The binder covers a mixed surface on shikimate kinase from an Alphaproteobacteria bacterium, where helices bearing charged and hydrophobic side chains surround a glycine-rich loop. Every structure and binding change described here is a computer prediction, not an experimental observation.

Target sequence: MAVEENLKSGILSSLTKPVALVGMMGAGKSHVGRELAEILGLKIYDSDKVIEDKAGQSVADIFKNFGEKKFRGAEHNTIIELLQRGPCIIATGGGALINPKTLEVLKKGSIMIWLDADFETLWERVQKSQTRPLLQTDNPEKKLKSLMQDRHPLYAQSHIHFKMNAGSQQQAHEALIKALYEYLNIGKV

The starting binder, a 64-residue miniprotein, is the first working design: MSDIDFDDLSEEEKQELIRDAIHEIMYIASKNGGMSQEEFVRELYNFALSFSPAFGEAALEAFR

Here is the predicted structure of the unmutated complex.
Amino acid sequence: MAVEENLKSGILSSLTKPVALVGMMGAGKSHVGRELAEILGLKIYDSDKVIEDKAGQSVADIFKNFGEKKFRGAEHNTIIELLQRGPCIIATGGGALINPKTLEVLKKGSIMIWLDADFETLWERVQKSQTRPLLQTDNPEKKLKSLMQDRHPLYAQSHIHFKMNAGSQQQAHEALIKALYEYLNIGKV
Amino acid sequence: MSDIDFDDLSEEEKQELIRDAIHEIMYIASKNGGMSQEEFVRELYNFALSFSPAFGEAALEAFR
């Protein structure tokens, strides 16, 4: 619509860096990323898929054959490369911020958007599968909360904290576009 | 279970979820000082299975 077109134009005229989507699984980084890229007319890259294409192997195979340290190094190098491609959308893997070097280059070279999935949504999924606990004897709810809390300091370093709500998909996309526009135009009110 | 129905996802979305599950277990392993490959596969399977049987099987197949 006309309002959406004004927001798109304001974003595109101000955006000089990639937009990087970060967050835990279930946040919909690739789905949201594809929709955002389509709306803005930008290219999208899934960093894990780029790693897989370069290695000729899946993430599972890279980890199985070479371990976490090698994977995180490849991830870091791939993100540096993507950050040099100008305005685009980067959907990051769920653990991309664990390597501090990767976090640092994302902070400096992109606009990081934390797609913050609702704890209750994640918890409901775990409860429905209660006969299959994540770990041995620990309280599953406490473990999920602990994982989310451990990740919060990393995600909180994002430039935009976007809470994923249960609204319609159109309303969610409009809210994300508006948040990005407002971030890029801070001080123009 | 309505938020994730693994069988209804596109192949690209399925692969993303599998990769994200692997990232979650890598994170758990790093917090616990490491994890054997047998332990990793078991934890990955149980984590993905908590969302659906199809996701559990796909995650396990990724490690064949």

The first mutant changes binder Ser2 to Arg and Glu24 to Lys. Ser2 grazes target Lys128, while Glu24 rests against target Met25 and forms a salt bridge with Arg151. Would the complex be more or less stable?

Result: Far less stable, by prediction, with no reliable binding arrangement. A positive lysine facing target Arg151 is a plausible cause, though the edits are not separated.

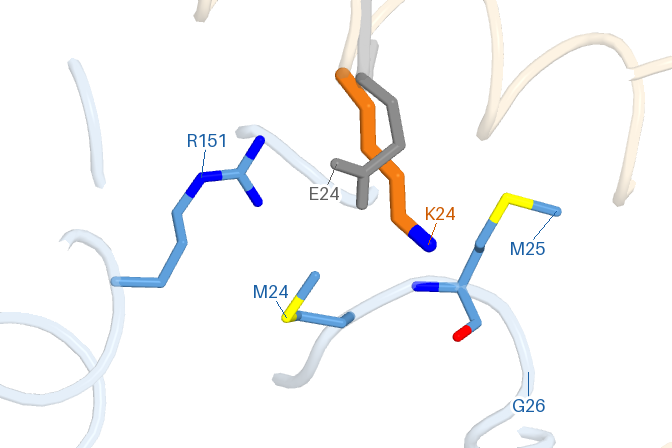
Glu24 to Lys, overlaid on the earlier pose near target Met25 and Arg151, with the old side chain gray, the new one orange and target residues blue. Throughout, dashed lines are the polar contacts of just the one model drawn; the text follows the consensus of the predictions, so the two can differ.

Binder Asp3, which has no steady partner, becomes Leu, and His23 becomes Arg. His23 hydrogen-bonds to target Asp48, Arg72 and the Gly95 backbone, beside Phe71 and the glycine loop. Is there a binding penalty?

Result: Yes, a penalty is predicted, and the binder's placement is uncertain. Arginine may be too long here and repel target Arg72, but Leu3 could contribute.

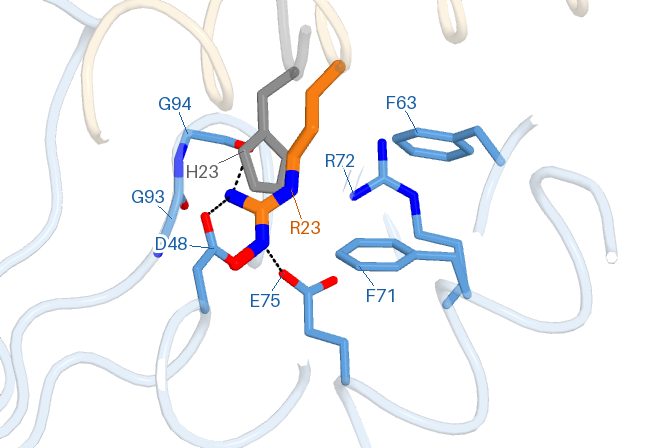
His23 to Arg near target Asp48, Phe71, Arg72 and Glu75.

Binder Glu12 forms a salt bridge with target Arg34. Does Glu12 to Gln hurt or help?

Result: Neither, in the model. Gln12 only brushes Arg34, and binder Glu16 loses its hydrogen bond to target Ser30, so these links appear dispensable.

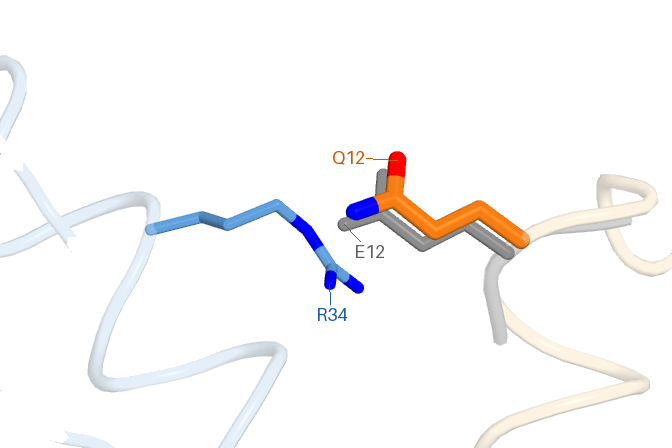
Glu12 to Gln beside target Arg34.

Binder Phe63, in the third helix, lies against target Ala60, Phe63 and Lys64, and its backbone hydrogen-bonds to Lys64. Is Phe63 to Pro beneficial, detrimental or neutral?

Result: Detrimental, as computed, leaving no dependable pose. Proline removes the aromatic surface and probably distorts the end of the helix.

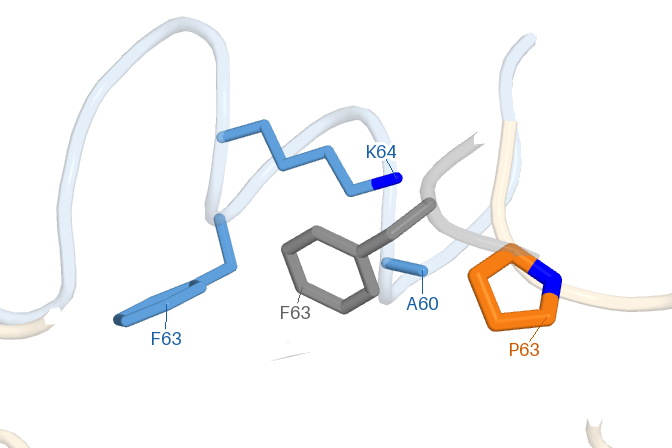
Phe63 to Pro near target Ala60, Phe63 and Lys64.

This mutant combines binder Ile4 to Leu with His23 to Asn. Ile4 has no lasting target contact, while His23 sits among target Asp48, Phe71, Arg72 and the glycine loop. Can it out-bind the working design?

Result: Yes, by a large predicted margin, and it becomes the working design. Asn23 keeps the hydrogen bonds to target Asp48, Arg72 and Gly95 and adds Glu75, while Leu4 skims Arg125. Binder Arg19, Asp20 and Ile22 gain contacts too. A smaller residue at 23 may let the first helix settle closer, though neither edit can claim the gain alone.

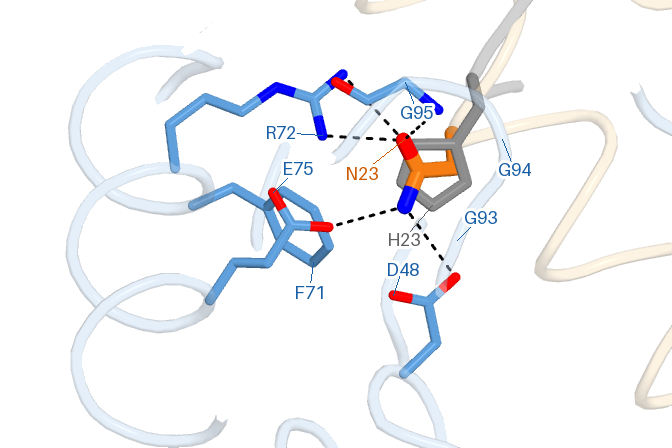
His23 to Asn among target Asp48, Arg72, Glu75 and Gly93 to Gly95.

Binder Leu49 touches target Thr131 and Arg132, and binder Phe63 covers target Ala60, Phe63 and Lys64. What would you expect from Leu49 to Lys together with Phe63 to Ile?

Result: Expect much weaker binding; the model cannot place this mutant reliably. Lysine brings positive charge near target Arg132 and isoleucine lacks the flat ring, so either could be responsible.

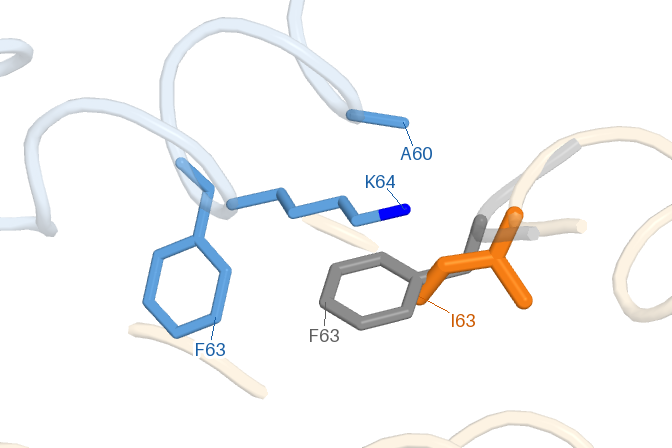
Phe63 to Ile beside target Ala60, Phe63 and Lys64.

In the working design, binder Glu13 forms a salt bridge with target Arg34. Would Glu13 to Asp make the complex more or less stable?

Result: Less stable, the model predicts. The salt bridge survives and binder Met1 gains contact with target Arg125, so the contacts do not explain the loss. Aspartate's poorer fit to a helix may matter.

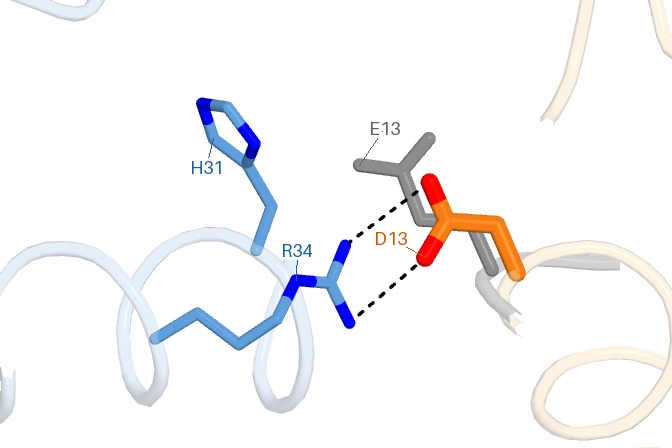
Glu13 to Asp near target His31 and Arg34.

Binder Met26 nestles against target Phe63, Glu68 and Phe71. Binder Tyr27 lies along target Gly95, Ile98, Arg151 and Leu154 and hydrogen-bonds to Asp150. Is there any penalty from Met26 to Leu with Tyr27 to His?

Result: Yes, a large computed penalty, with no trustworthy pose. Both replacements are shorter and may leave gaps, though their separate effects are unknown.

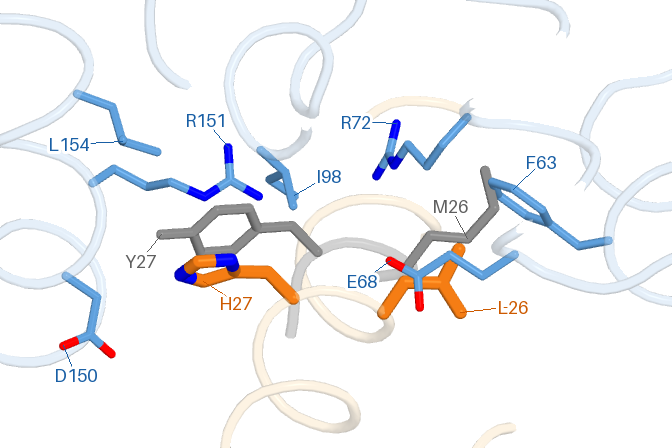
Met26 to Leu and Tyr27 to His near target Phe63, Glu68, Ile98, Asp150 and Arg151.

Binder Phe55 rests on target Met25. Does Phe55 to Glu hurt or help?

Result: It is predicted to hurt. Glu55 hardly reaches Met25, and contacts gained elsewhere do not compensate. A charged side chain is probably poor cover for the hydrophobic methionine.

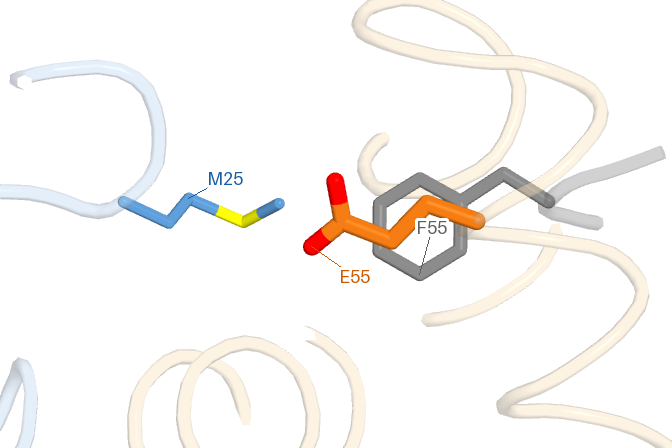
Phe55 to Glu beside target Met25.

Binder Leu17 makes only glancing contact with target Met25. Is Leu17 to Val beneficial, detrimental or neutral?

Result: Neutral, by prediction. Valine keeps that faint contact, and binder Asp5 gains a salt bridge with target Arg125. Position 17 seems peripheral enough to accept a smaller hydrophobic residue.

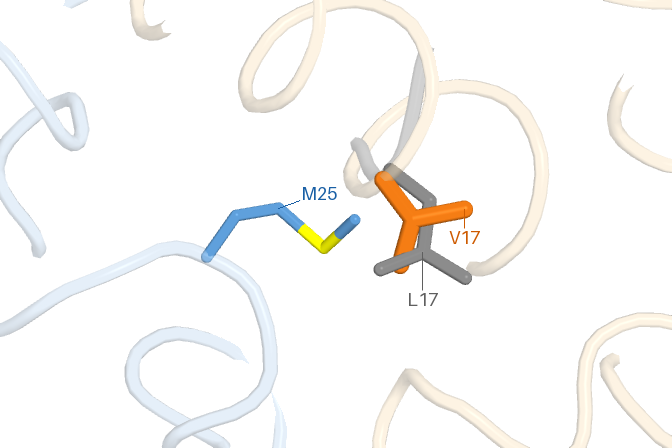
Leu17 to Val near target Met25.

Binder Met26 contacts target Phe63, Glu68 and Phe71, and binder Phe63 contacts target Ala60, Phe63 and Lys64. Can a mutant with Met26 to Ala and Phe63 to Leu out-bind the working design?

Result: No, its predicted binding falls far short. Ala26 reaches only target Phe63, while Leu63 keeps just Ala60 and the backbone bond to Lys64. Together they likely leave this hydrophobic patch underfilled.

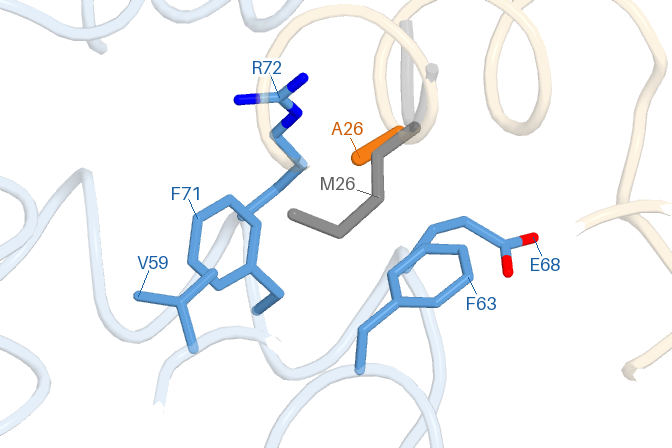
Met26 to Ala near target Phe63, Glu68 and Phe71.

Binder Arg19 forms salt bridges with target Asp46 and Glu52 and lies along Asp48, Lys49 and Val59. Binder Pro53 touches target Thr131. What would you expect from Arg19 to Tyr plus Pro53 to Phe?

Result: Expect much weaker binding, with no well-defined complex. Tyrosine cannot balance the target's acidic cluster, although replacing the proline may also disturb the binder's third helix.

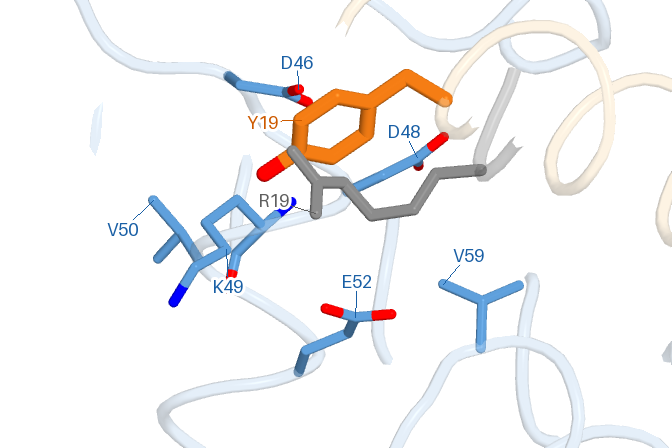
Arg19 to Tyr, overlaid on the earlier pose near target Asp46, Asp48 and Glu52.

Binder Asn23 hydrogen-bonds to target Asp48, Arg72, Glu75 and the Gly95 backbone. Would Asn23 to Leu make the complex more or less stable?

Result: About equally stable in the model, so Asn23 stays. The pose shifts: Leu23 leans on target Phe63 and Phe71, binder Leu4 gains target Leu122 and Trp123, and binder Arg19 loses some packing. Hydrophobic contacts apparently make up for the lost hydrogen bonds.

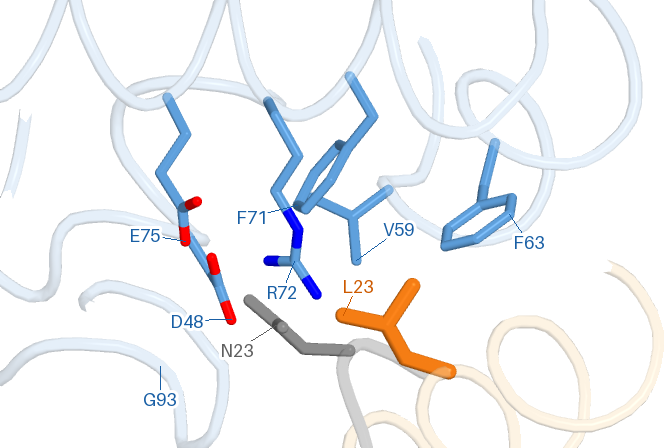
Asn23 to Leu among target Asp48, Phe63, Phe71, Arg72 and Glu75.

Binder Ser50, in the second helix, touches target Val126. Is there any penalty from Ser50 to Leu?

Result: None; a bonus is predicted, and this mutant becomes the working design. Leu50 reaches target Leu135 and Leu144 as well as Val126, while binder Asn46 and Leu49 gain contacts with target Gln136 and Leu134, respectively. Leucine probably fills a hydrophobic hollow that serine leaves open.

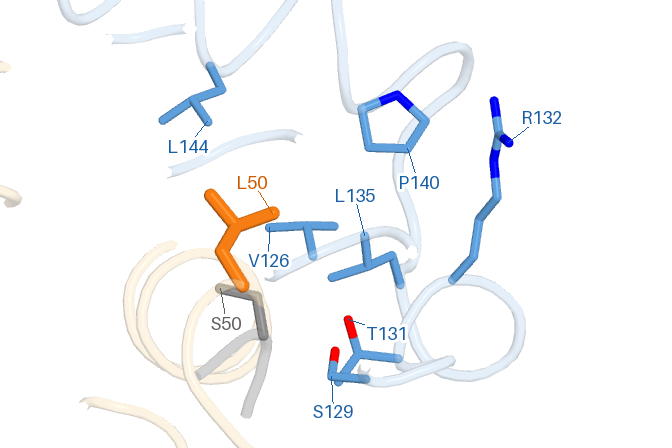
Ser50 to Leu near target Val126, Leu135 and Leu144.

Binder Phe51 sits against target Met25, and binder Phe63 against target Ala60, Phe63 and Lys64. Does Phe51 to Leu with Phe63 to Tyr hurt or help?

Result: It hurts greatly, by prediction. Both new residues keep the old partners, and Leu51 adds target Gly26. Some contacts come and go elsewhere, including a lost hydrogen bond from binder Gln37 to target Lys64, but they do not clearly explain so large a drop or single out either edit.

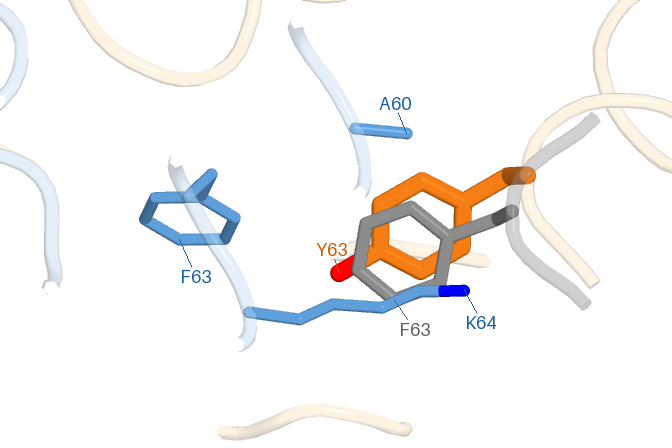
Phe63 to Tyr beside target Ala60, Phe63 and Lys64.

Binder Arg19 bridges target Asp46 and Glu52 and runs past Asp48, Lys49 and Val59. Is Arg19 to Lys beneficial, detrimental or neutral?

Result: Strongly detrimental, as computed. Lys19 keeps only Glu52 and Val59, and binder Glu13, Ile22 and Asn23 also lose contacts. Positive charge alone seems insufficient: arginine's longer, forked side chain can span acids that lysine cannot.

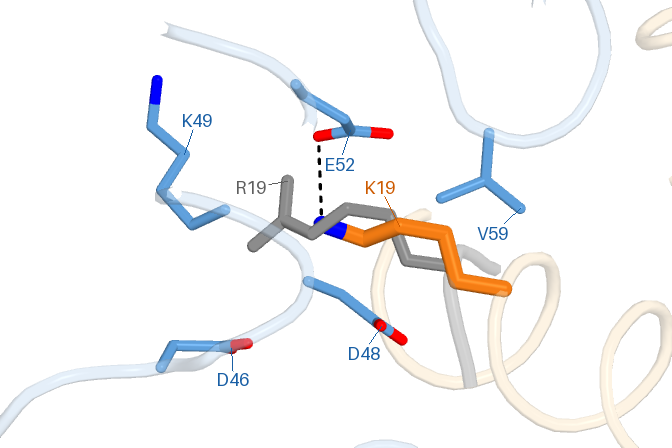
Arg19 to Lys near target Asp46, Asp48, Glu52 and Val59.

Binder Glu24 fits against target Met24, Met25 and Gly94, hydrogen-bonds to the Met25 backbone and pairs with Arg151. Can the Glu24 to Tyr mutant out-bind the working design?

Result: No, it is predicted to fall far short, and its position on the target is unresolved. Tyrosine gives up the salt bridge and may crowd the site. Like the earlier mutant containing lysine here, it suggests a need for the carboxylate.

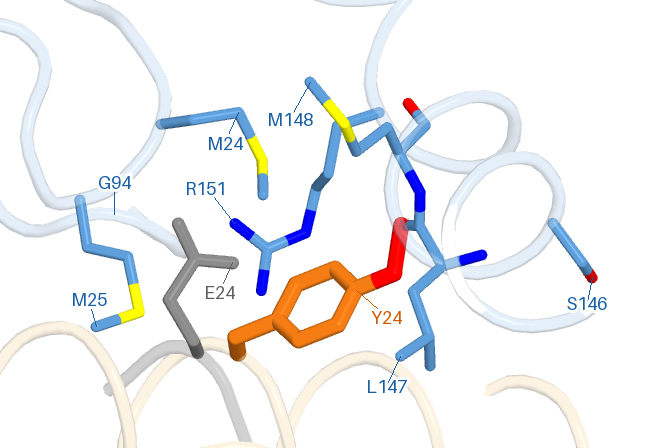
Glu24 to Tyr near target Met24, Met25, Gly94 and Arg151.

Binder Asp3, in the N-terminal loop, has no consistent target partner. What would you expect from Asp3 to Asn?

Result: Expect roughly unchanged binding. Asn3 only grazes target Arg125, so this charge probably contributes little, and the edit is not kept.

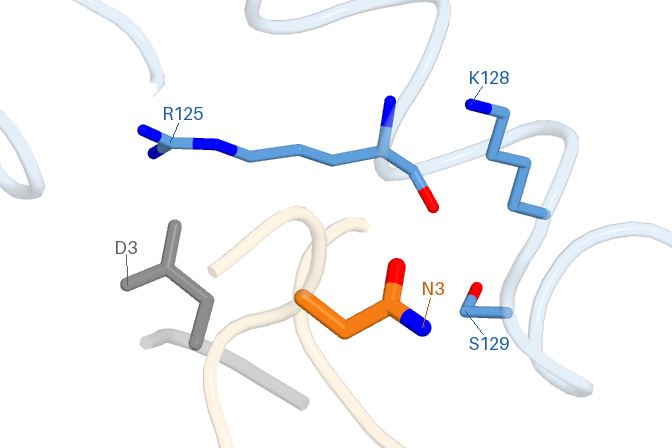
Asp3 to Asn, with the old binder overlaid on the new pose near target Arg125, Lys128 and Ser129.

The best design carries Ile4 to Leu, His23 to Asn and Ser50 to Leu, and is predicted to bind far better than the start, with a confidently modelled interface: MSDLDFDDLSEEEKQELIRDAINEIMYIASKNGGMSQEEFVRELYNFALLFSPAFGEAALEAFR

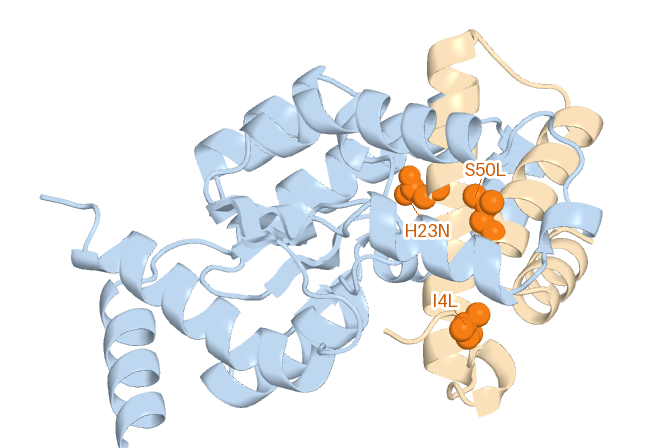
The final complex, with the target pale blue, the binder pale orange and the side chains that differ from the start as orange spheres.

For this target, the predictions favor a first helix anchored by opposite charges: binder Arg19 against target Asp46 and Glu52, and binder Glu24 against target Arg151. Between them, position 23 appears to suit a compact, uncharged side chain, either asparagine for hydrogen bonds or leucine in a shifted pose.

Around these anchors, the predictions favor hydrophobic cover: binder Leu50 among target Val126, Leu135 and Leu144, binder Phe55 on target Met25, and binder Phe63 beside target Ala60 and Phe63. Binder Met26, Tyr27, Leu49, Phe51 and Pro53 look worth keeping, though they are changed only in paired edits. Binder positions 3, 12 and 17 tolerate modest substitutions. The modelled losses argue against replacing either charged anchor, even arginine with lysine, and against shortening Glu13, putting an acid at 55 or placing proline at 63.